Scientist: How does the starting design, an 80-residue minibinder, sit on its target, a type 12 methyltransferase from Pseudomonas?

Target: MLSLSDFFVKTDSTCYELGSSTGTLTRQLAQRHFASAKWVGIDVEEAMTRKANELLSVSPQHNVSFITDDILSFPYEKSDLIVAYYTIQFVHPRIRQALFDRIYESLNWGGSFIMFEKVRGPDARFQDILSSLYVDYKRDQGYSADEILAKTRSLKGVLEPFSTMGNIDMLSRAGFRDITSVFKYICFEGFFCIK

Starting design: GVELSHEELEDGSVKVIIKLEGAKESLEAIFKNGVFIVDDLEQHMRVMFESGEDLSLSDLEIIALEYLFKVGIKNPLKLN

Colleague: The structures and binding effects here may be plausible, but they are predictions, not measurements. The binder's fourth strand lies against target T24, R27, Q28 and Q31. Its first helix covers an aromatic patch including target Y85, F183, Y185 and F188, while its second meets the target's S21 to L25 stretch. The best design at any point is our parent sequence.

Scientist: Does the L57M/L77E mutant bind more poorly or more strongly than the parent sequence? I would value your opinion.

Colleague: Far more poorly, by prediction, with no reliable pose. Binder L57, in the second helix, packs against target T24, L25 and Y85, and loop residue L77 against target V58. Methionine is more flexible and glutamate brings charge to a greasy contact, so either could be responsible.

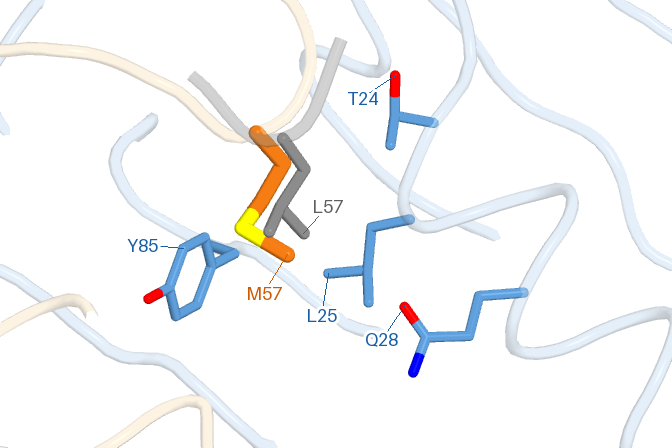
L57M near target T24, L25, Q28 and Y85, with the old side chain gray, the new one orange and target residues blue. Each close-up shows one of several predicted models, with close polar atoms joined by dashes; the description keeps to bonds found in a majority of the models.

Scientist: Does V35A/I37W represent an improvement?

Colleague: No, a large predicted regression, with no trustworthy placement. On the fourth strand, V35 rests against target R27, Q28 and Q31, and I37 against Q28. Alanine may leave a gap, and tryptophan may crowd the target's helix.

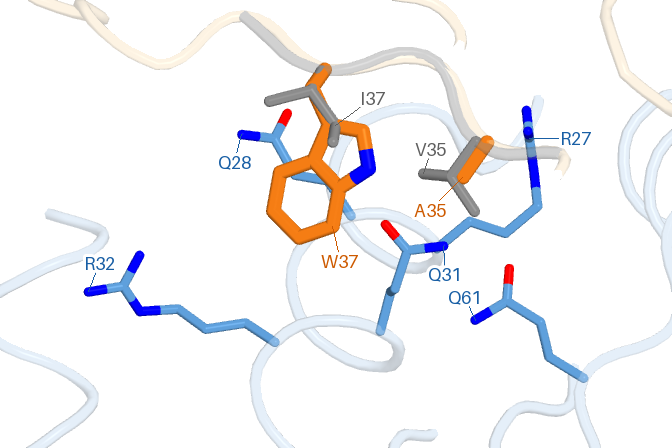
V35A/I37W, laid onto the parent's pose, near target R27, Q28 and Q31.

Scientist: Say whether E42I/R46Y raises binding.

Colleague: It doesn't; predicted binding falls sharply and the pose is uncertain. In the first helix, E42 lies against target F116 and F183, and R46 against target Y185. Hydrophobic replacements look sensible beside those rings, but long, flexible side chains may fit better while keeping their charges in water.

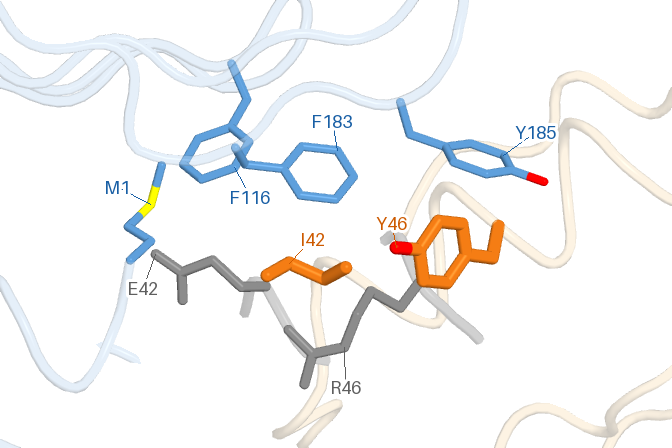
E42I/R46Y near target F116, F183 and Y185.

Scientist: Is V35S/I37F a weaker or stronger binder than the parent sequence?

Colleague: Much weaker in the prediction, and it cannot be confidently placed. Again one strand residue shrinks while the other becomes aromatic. Valine and isoleucine favor strands and present compact surfaces to the target's helix around Q28, which may explain both results.

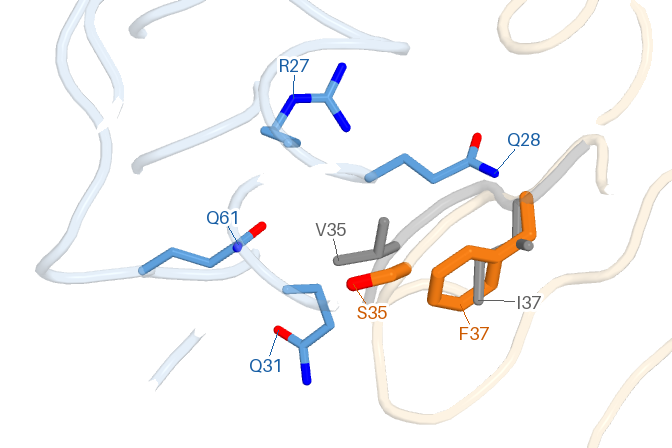
V35S/I37F near target R27, Q28 and Q31.

Scientist: Is V35L/S58V an improvement?

Colleague: No, it is predicted to be far worse, without a dependable pose. S58, in the second helix, hydrogen-bonds to target S21, T22 and T24, which a valine side chain cannot do. Leucine also reshapes the strand contact at binder position 35, so the blame stays unassigned.

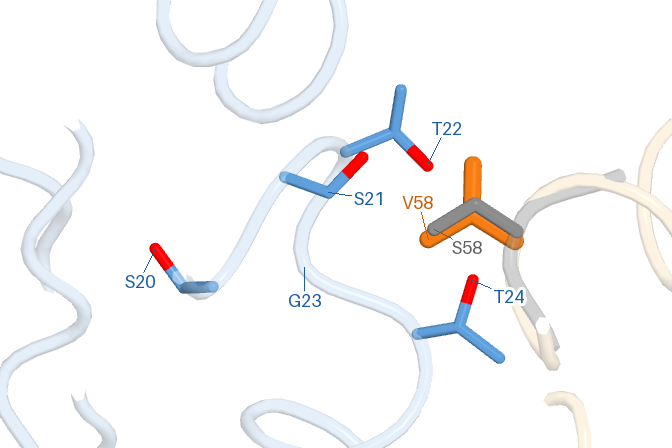
S58V, laid onto the parent's pose, near target S21, T22 and T24.

Scientist: Tell me whether L41K/L77M raises binding.

Colleague: It doesn't; computed binding drops steeply, and no clear pose emerges. L41, in the first helix, packs against target M1 and Y85, and its backbone hydrogen-bonds to Y85. Lysine's charge may be unwelcome there. Methionine beside target V58 seems milder, but is not tested alone.

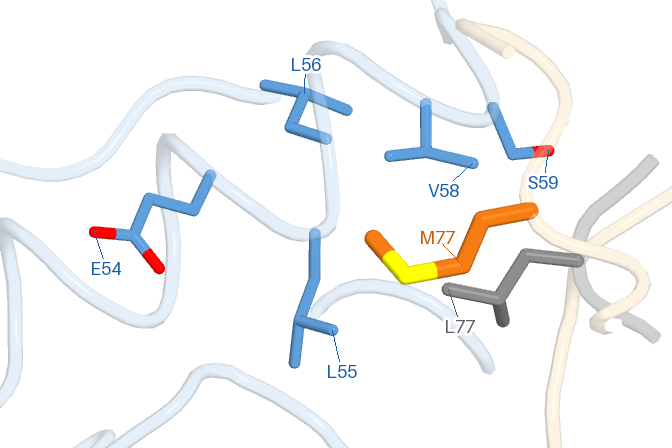
L77M, laid onto the parent's pose, near target L55, V58 and S59.

Scientist: In your opinion, does E42R/M45A bind worse or better than the parent sequence?

Colleague: Far worse, the prediction says, leaving the pose unresolved. M45, in the first helix, reaches target Y86, F116, F183 and F188. Alanine has much less reach, while arginine reverses the charge at binder position 42, beside the same rings. Their effects cannot be separated.

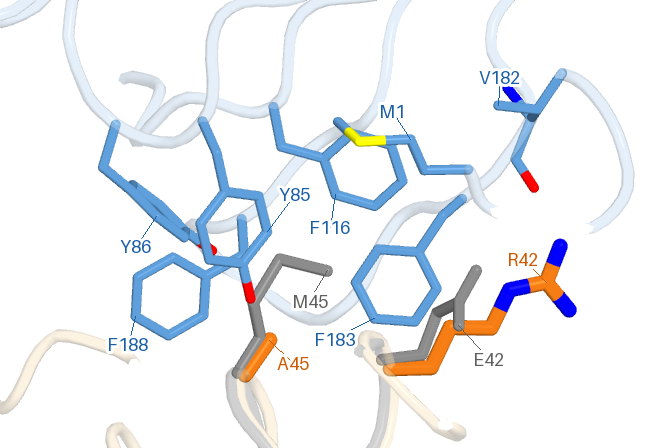
E42R/M45A, laid onto the parent's pose, near target Y86, F116, F183 and F188.

Scientist: Does E61K/L65Y improve binding?

Colleague: No, it is a severe predicted setback with no credible pose. E61, in the second helix, hydrogen-bonds to target T24 and forms a salt bridge with target R27, which lysine would probably repel. Binder L65 only grazes target L55, though tyrosine's bulk could also matter.

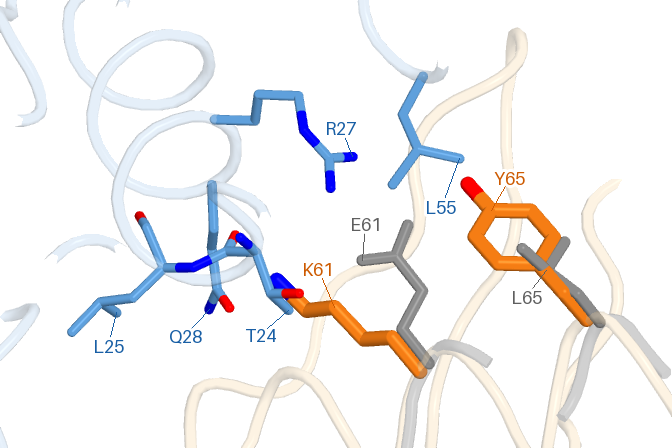
E61K/L65Y, laid onto the parent's pose, near target T24, R27 and L55.

Scientist: Say whether M45P/L77F raises binding.

Colleague: It doesn't; predicted binding is far lower, and the placement is unreliable. Proline shortens the side chain facing the target's aromatic patch and constrains the binder's first helix. Phenylalanine puts a rigid ring beside target V58. Without a pose, neither can be singled out.

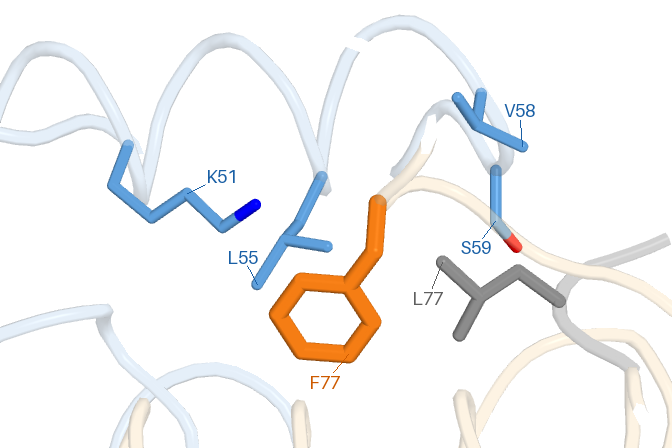
L77F, laid onto the parent's pose, near target L55, V58 and S59.

Scientist: Does N33L/F36Q bind more poorly or more strongly than the parent sequence?

Colleague: It is expected to bind far more poorly, with no settled pose. Loop residue N33 makes a backbone hydrogen bond to target Q31, and strand residue F36 covers target T24. Leucine may disfavor the loop's shape, and glutamine gives up the ring's broad packing surface.

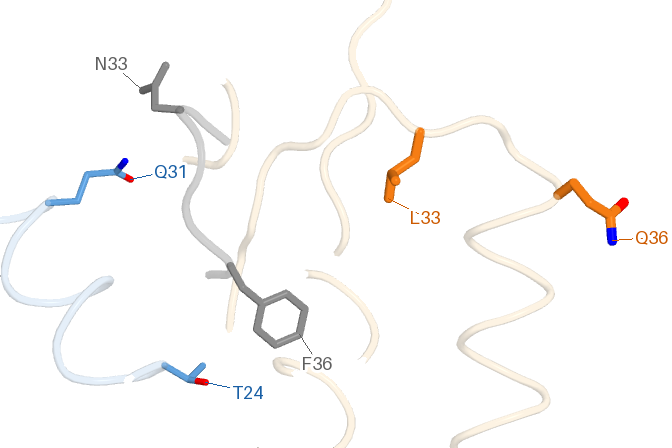
N33L/F36Q, laid onto the parent's pose, near target T24 and Q31.

Scientist: Does S58D/L77Y represent an improvement?

Colleague: Yes, a predicted improvement, and it becomes the parent sequence. D58 loses serine's hydrogen bond to target S21, keeps those to T22 and T24, and adds bonds to the backbone of T22 and G23. A carboxylate plausibly suits this spot, where a target loop enters a helix and can offer backbone NH groups. Y77 packs against target V58 and S59, though its backbone bond to S59 disappears, as does binder K78's contact with V58. The credit belongs to the pair.

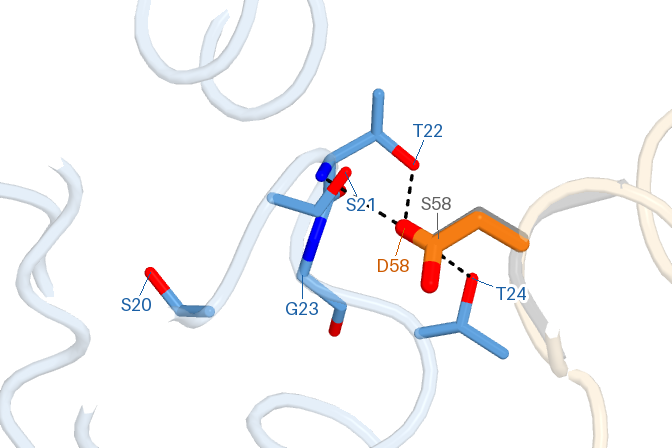
S58D near target T22, G23 and T24, with the old binder laid onto the new pose.

Scientist: Tell me whether R46E/G52K raises binding.

Colleague: It doesn't; modelled binding falls heavily, with no convincing pose. Glutamate is shorter and oppositely charged, so it may not replace R46 against target Y185. Loop residue G52 only brushes target Y134, but may allow a backbone shape that lysine resists.

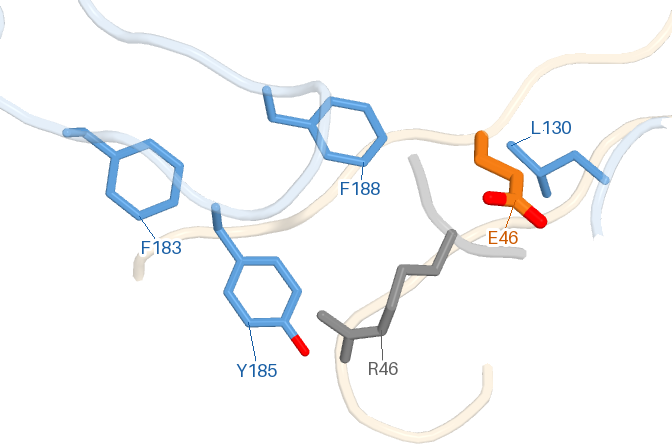
R46E near target F183, Y185 and F188.

Scientist: Is H44L/E50R weaker or stronger than the parent sequence, in your view?

Colleague: Weaker, by prediction. In the first helix, H44 both packs against and hydrogen-bonds to target Y85, whereas leucine hardly reaches it. R50 trades glutamate's bond to target Y185 for a backbone bond with target Y137. Binder L41 and M45 also lose contacts with Y85, and V38 its backbone bond to target Q28. D58 gains a bond to the target's T24 backbone, apparently not enough to compensate.

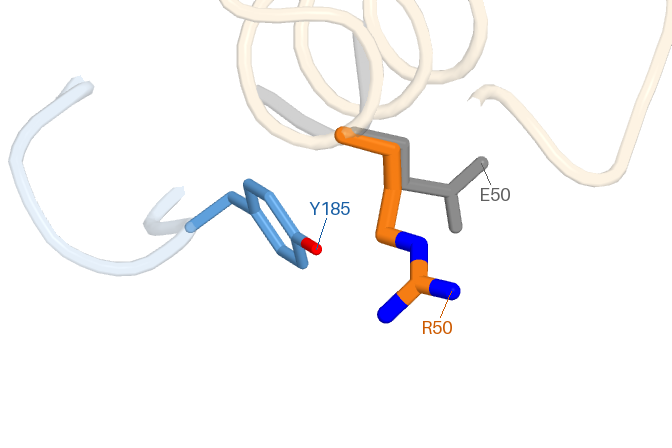
E50R near target Y185, with the old binder laid onto the new pose.

Scientist: Is M45P/E53M an improvement?

Colleague: Yes, a large predicted one, and both swaps join the parent sequence. P45 keeps target F183 and F188 but gives up Y85, Y86 and F116, and binder L41 also leaves Y85. Loop residue E53 has no steady target contact, and methionine there just skims target K151. D58 gains a bond to the target's T24 backbone. These contacts don't explain so large a gain. M45P also appears in the much poorer mutant with L77F, so its companion swap or the surrounding sequence evidently matters.

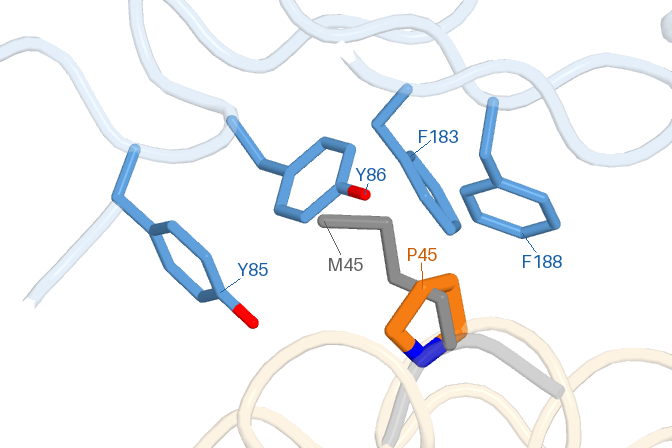
M45P near target Y85, Y86, F183 and F188, with the old binder laid onto the new pose.

Scientist: Say whether G34Q/D54Y raises binding.

Colleague: It doesn't; predicted binding is much lower and the pose is in doubt. Loop residue G34 makes a backbone hydrogen bond to target S59, perhaps relying on glycine's flexibility. D54, salt-bridged to target K118 in the starting design, now rests against target L155, where tyrosine may be too bulky.

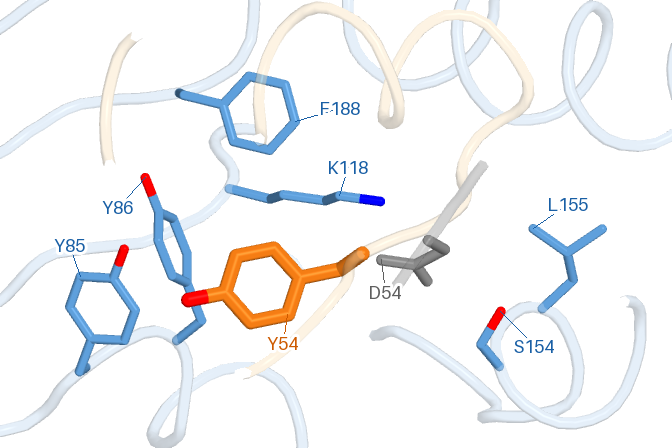
D54Y, laid onto the parent's pose, near target K118 and L155.

Scientist: Does D54E/L57F bind worse or better than the parent sequence?

Colleague: Far worse in the prediction, with no secure placement. Glutamate keeps the charge beside target L155 but adds length, and phenylalanine enlarges the side chain fitted against target T24, L25 and Y85. Both sites may have little room to spare.

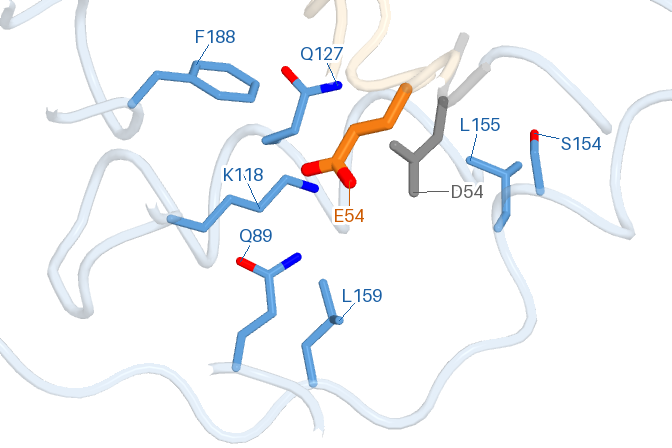
D54E, laid onto the parent's pose, near target K118 and L155.

Scientist: Does H44L/P45A improve binding?

Colleague: No, it is a large predicted regression, and the pose shifts. L44 again loses histidine's hydrogen bond and nearly all contact with target Y85, and binder L57 loses Y85 too. A45 still meets target F183 and F188. Both H44L mutants fare worse, which implicates that swap, although proline's rigidity may also count.

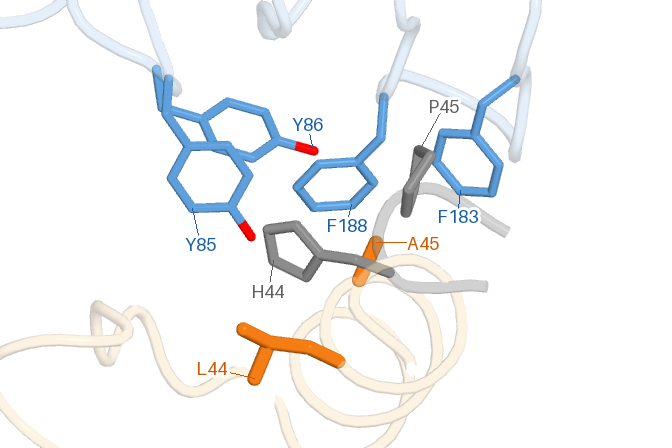
H44L/P45A near target Y85, F183 and F188.

Scientist: Tell me whether F36Y/L57I raises binding.

Colleague: It doesn't; computed binding drops greatly, with no believable pose. Tyrosine adds a hydroxyl to the ring over target T24. Isoleucine branches closer to the backbone than leucine, which may disturb the second helix or its fit against target L25 and Y85. Even conservative swaps can be costly together.

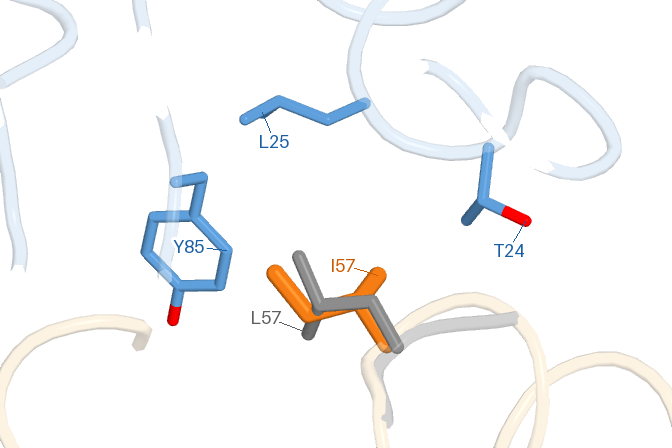
L57I, laid onto the parent's pose, near target T24, L25 and Y85.

Scientist: Which design is best overall?

Colleague: The one carrying M45P/E53M/S58D/L77Y. It has a confidently modelled interface and is predicted to bind far better than the starting design.

Final design: GVELSHEELEDGSVKVIIKLEGAKESLEAIFKNGVFIVDDLEQHPRVMFESGMDLSLDDLEIIALEYLFKVGIKNPYKLN

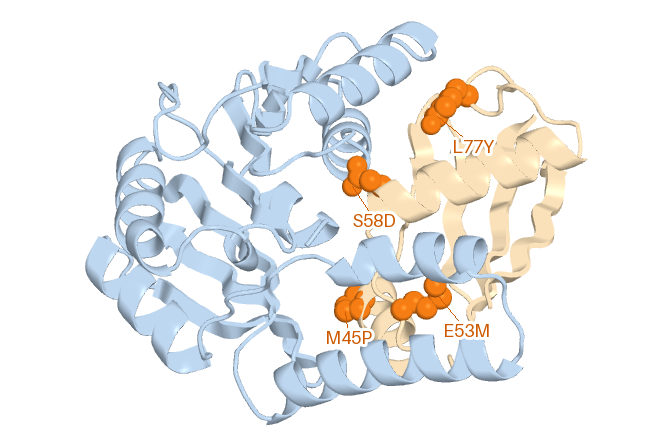
The whole final complex, target pale blue and binder pale orange, with side chains that differ from the start as orange spheres.

Scientist: What does this target want from a binder?

Colleague: The predictions favor a short carboxylate at binder position 58, bonding to target T22, G23 and T24, with E61 pairing with target R27 and leucine at 57 against target L25 and Y85. Along the strand, they favor compact V35 and I37 with aromatic F36 between them. Tyrosine at 77 covers target L55, V58 and S59.

In the first helix, they favor histidine at 44 for target Y85, proline at 45 against target F183 and F188 when accompanied by M53, and long side chains at 42 and 46. Binder F49, never swapped, spreads across target F126, Q127, L130, Y185, I186 and F188.

They disfavor reshaping binder positions 35, 36, 37 and 57, enlarging D54 or the loop glycines, losing H44, and reversing charges at 42, 46 or 61. Every swap comes paired with another, so these preferences for single positions remain inferences.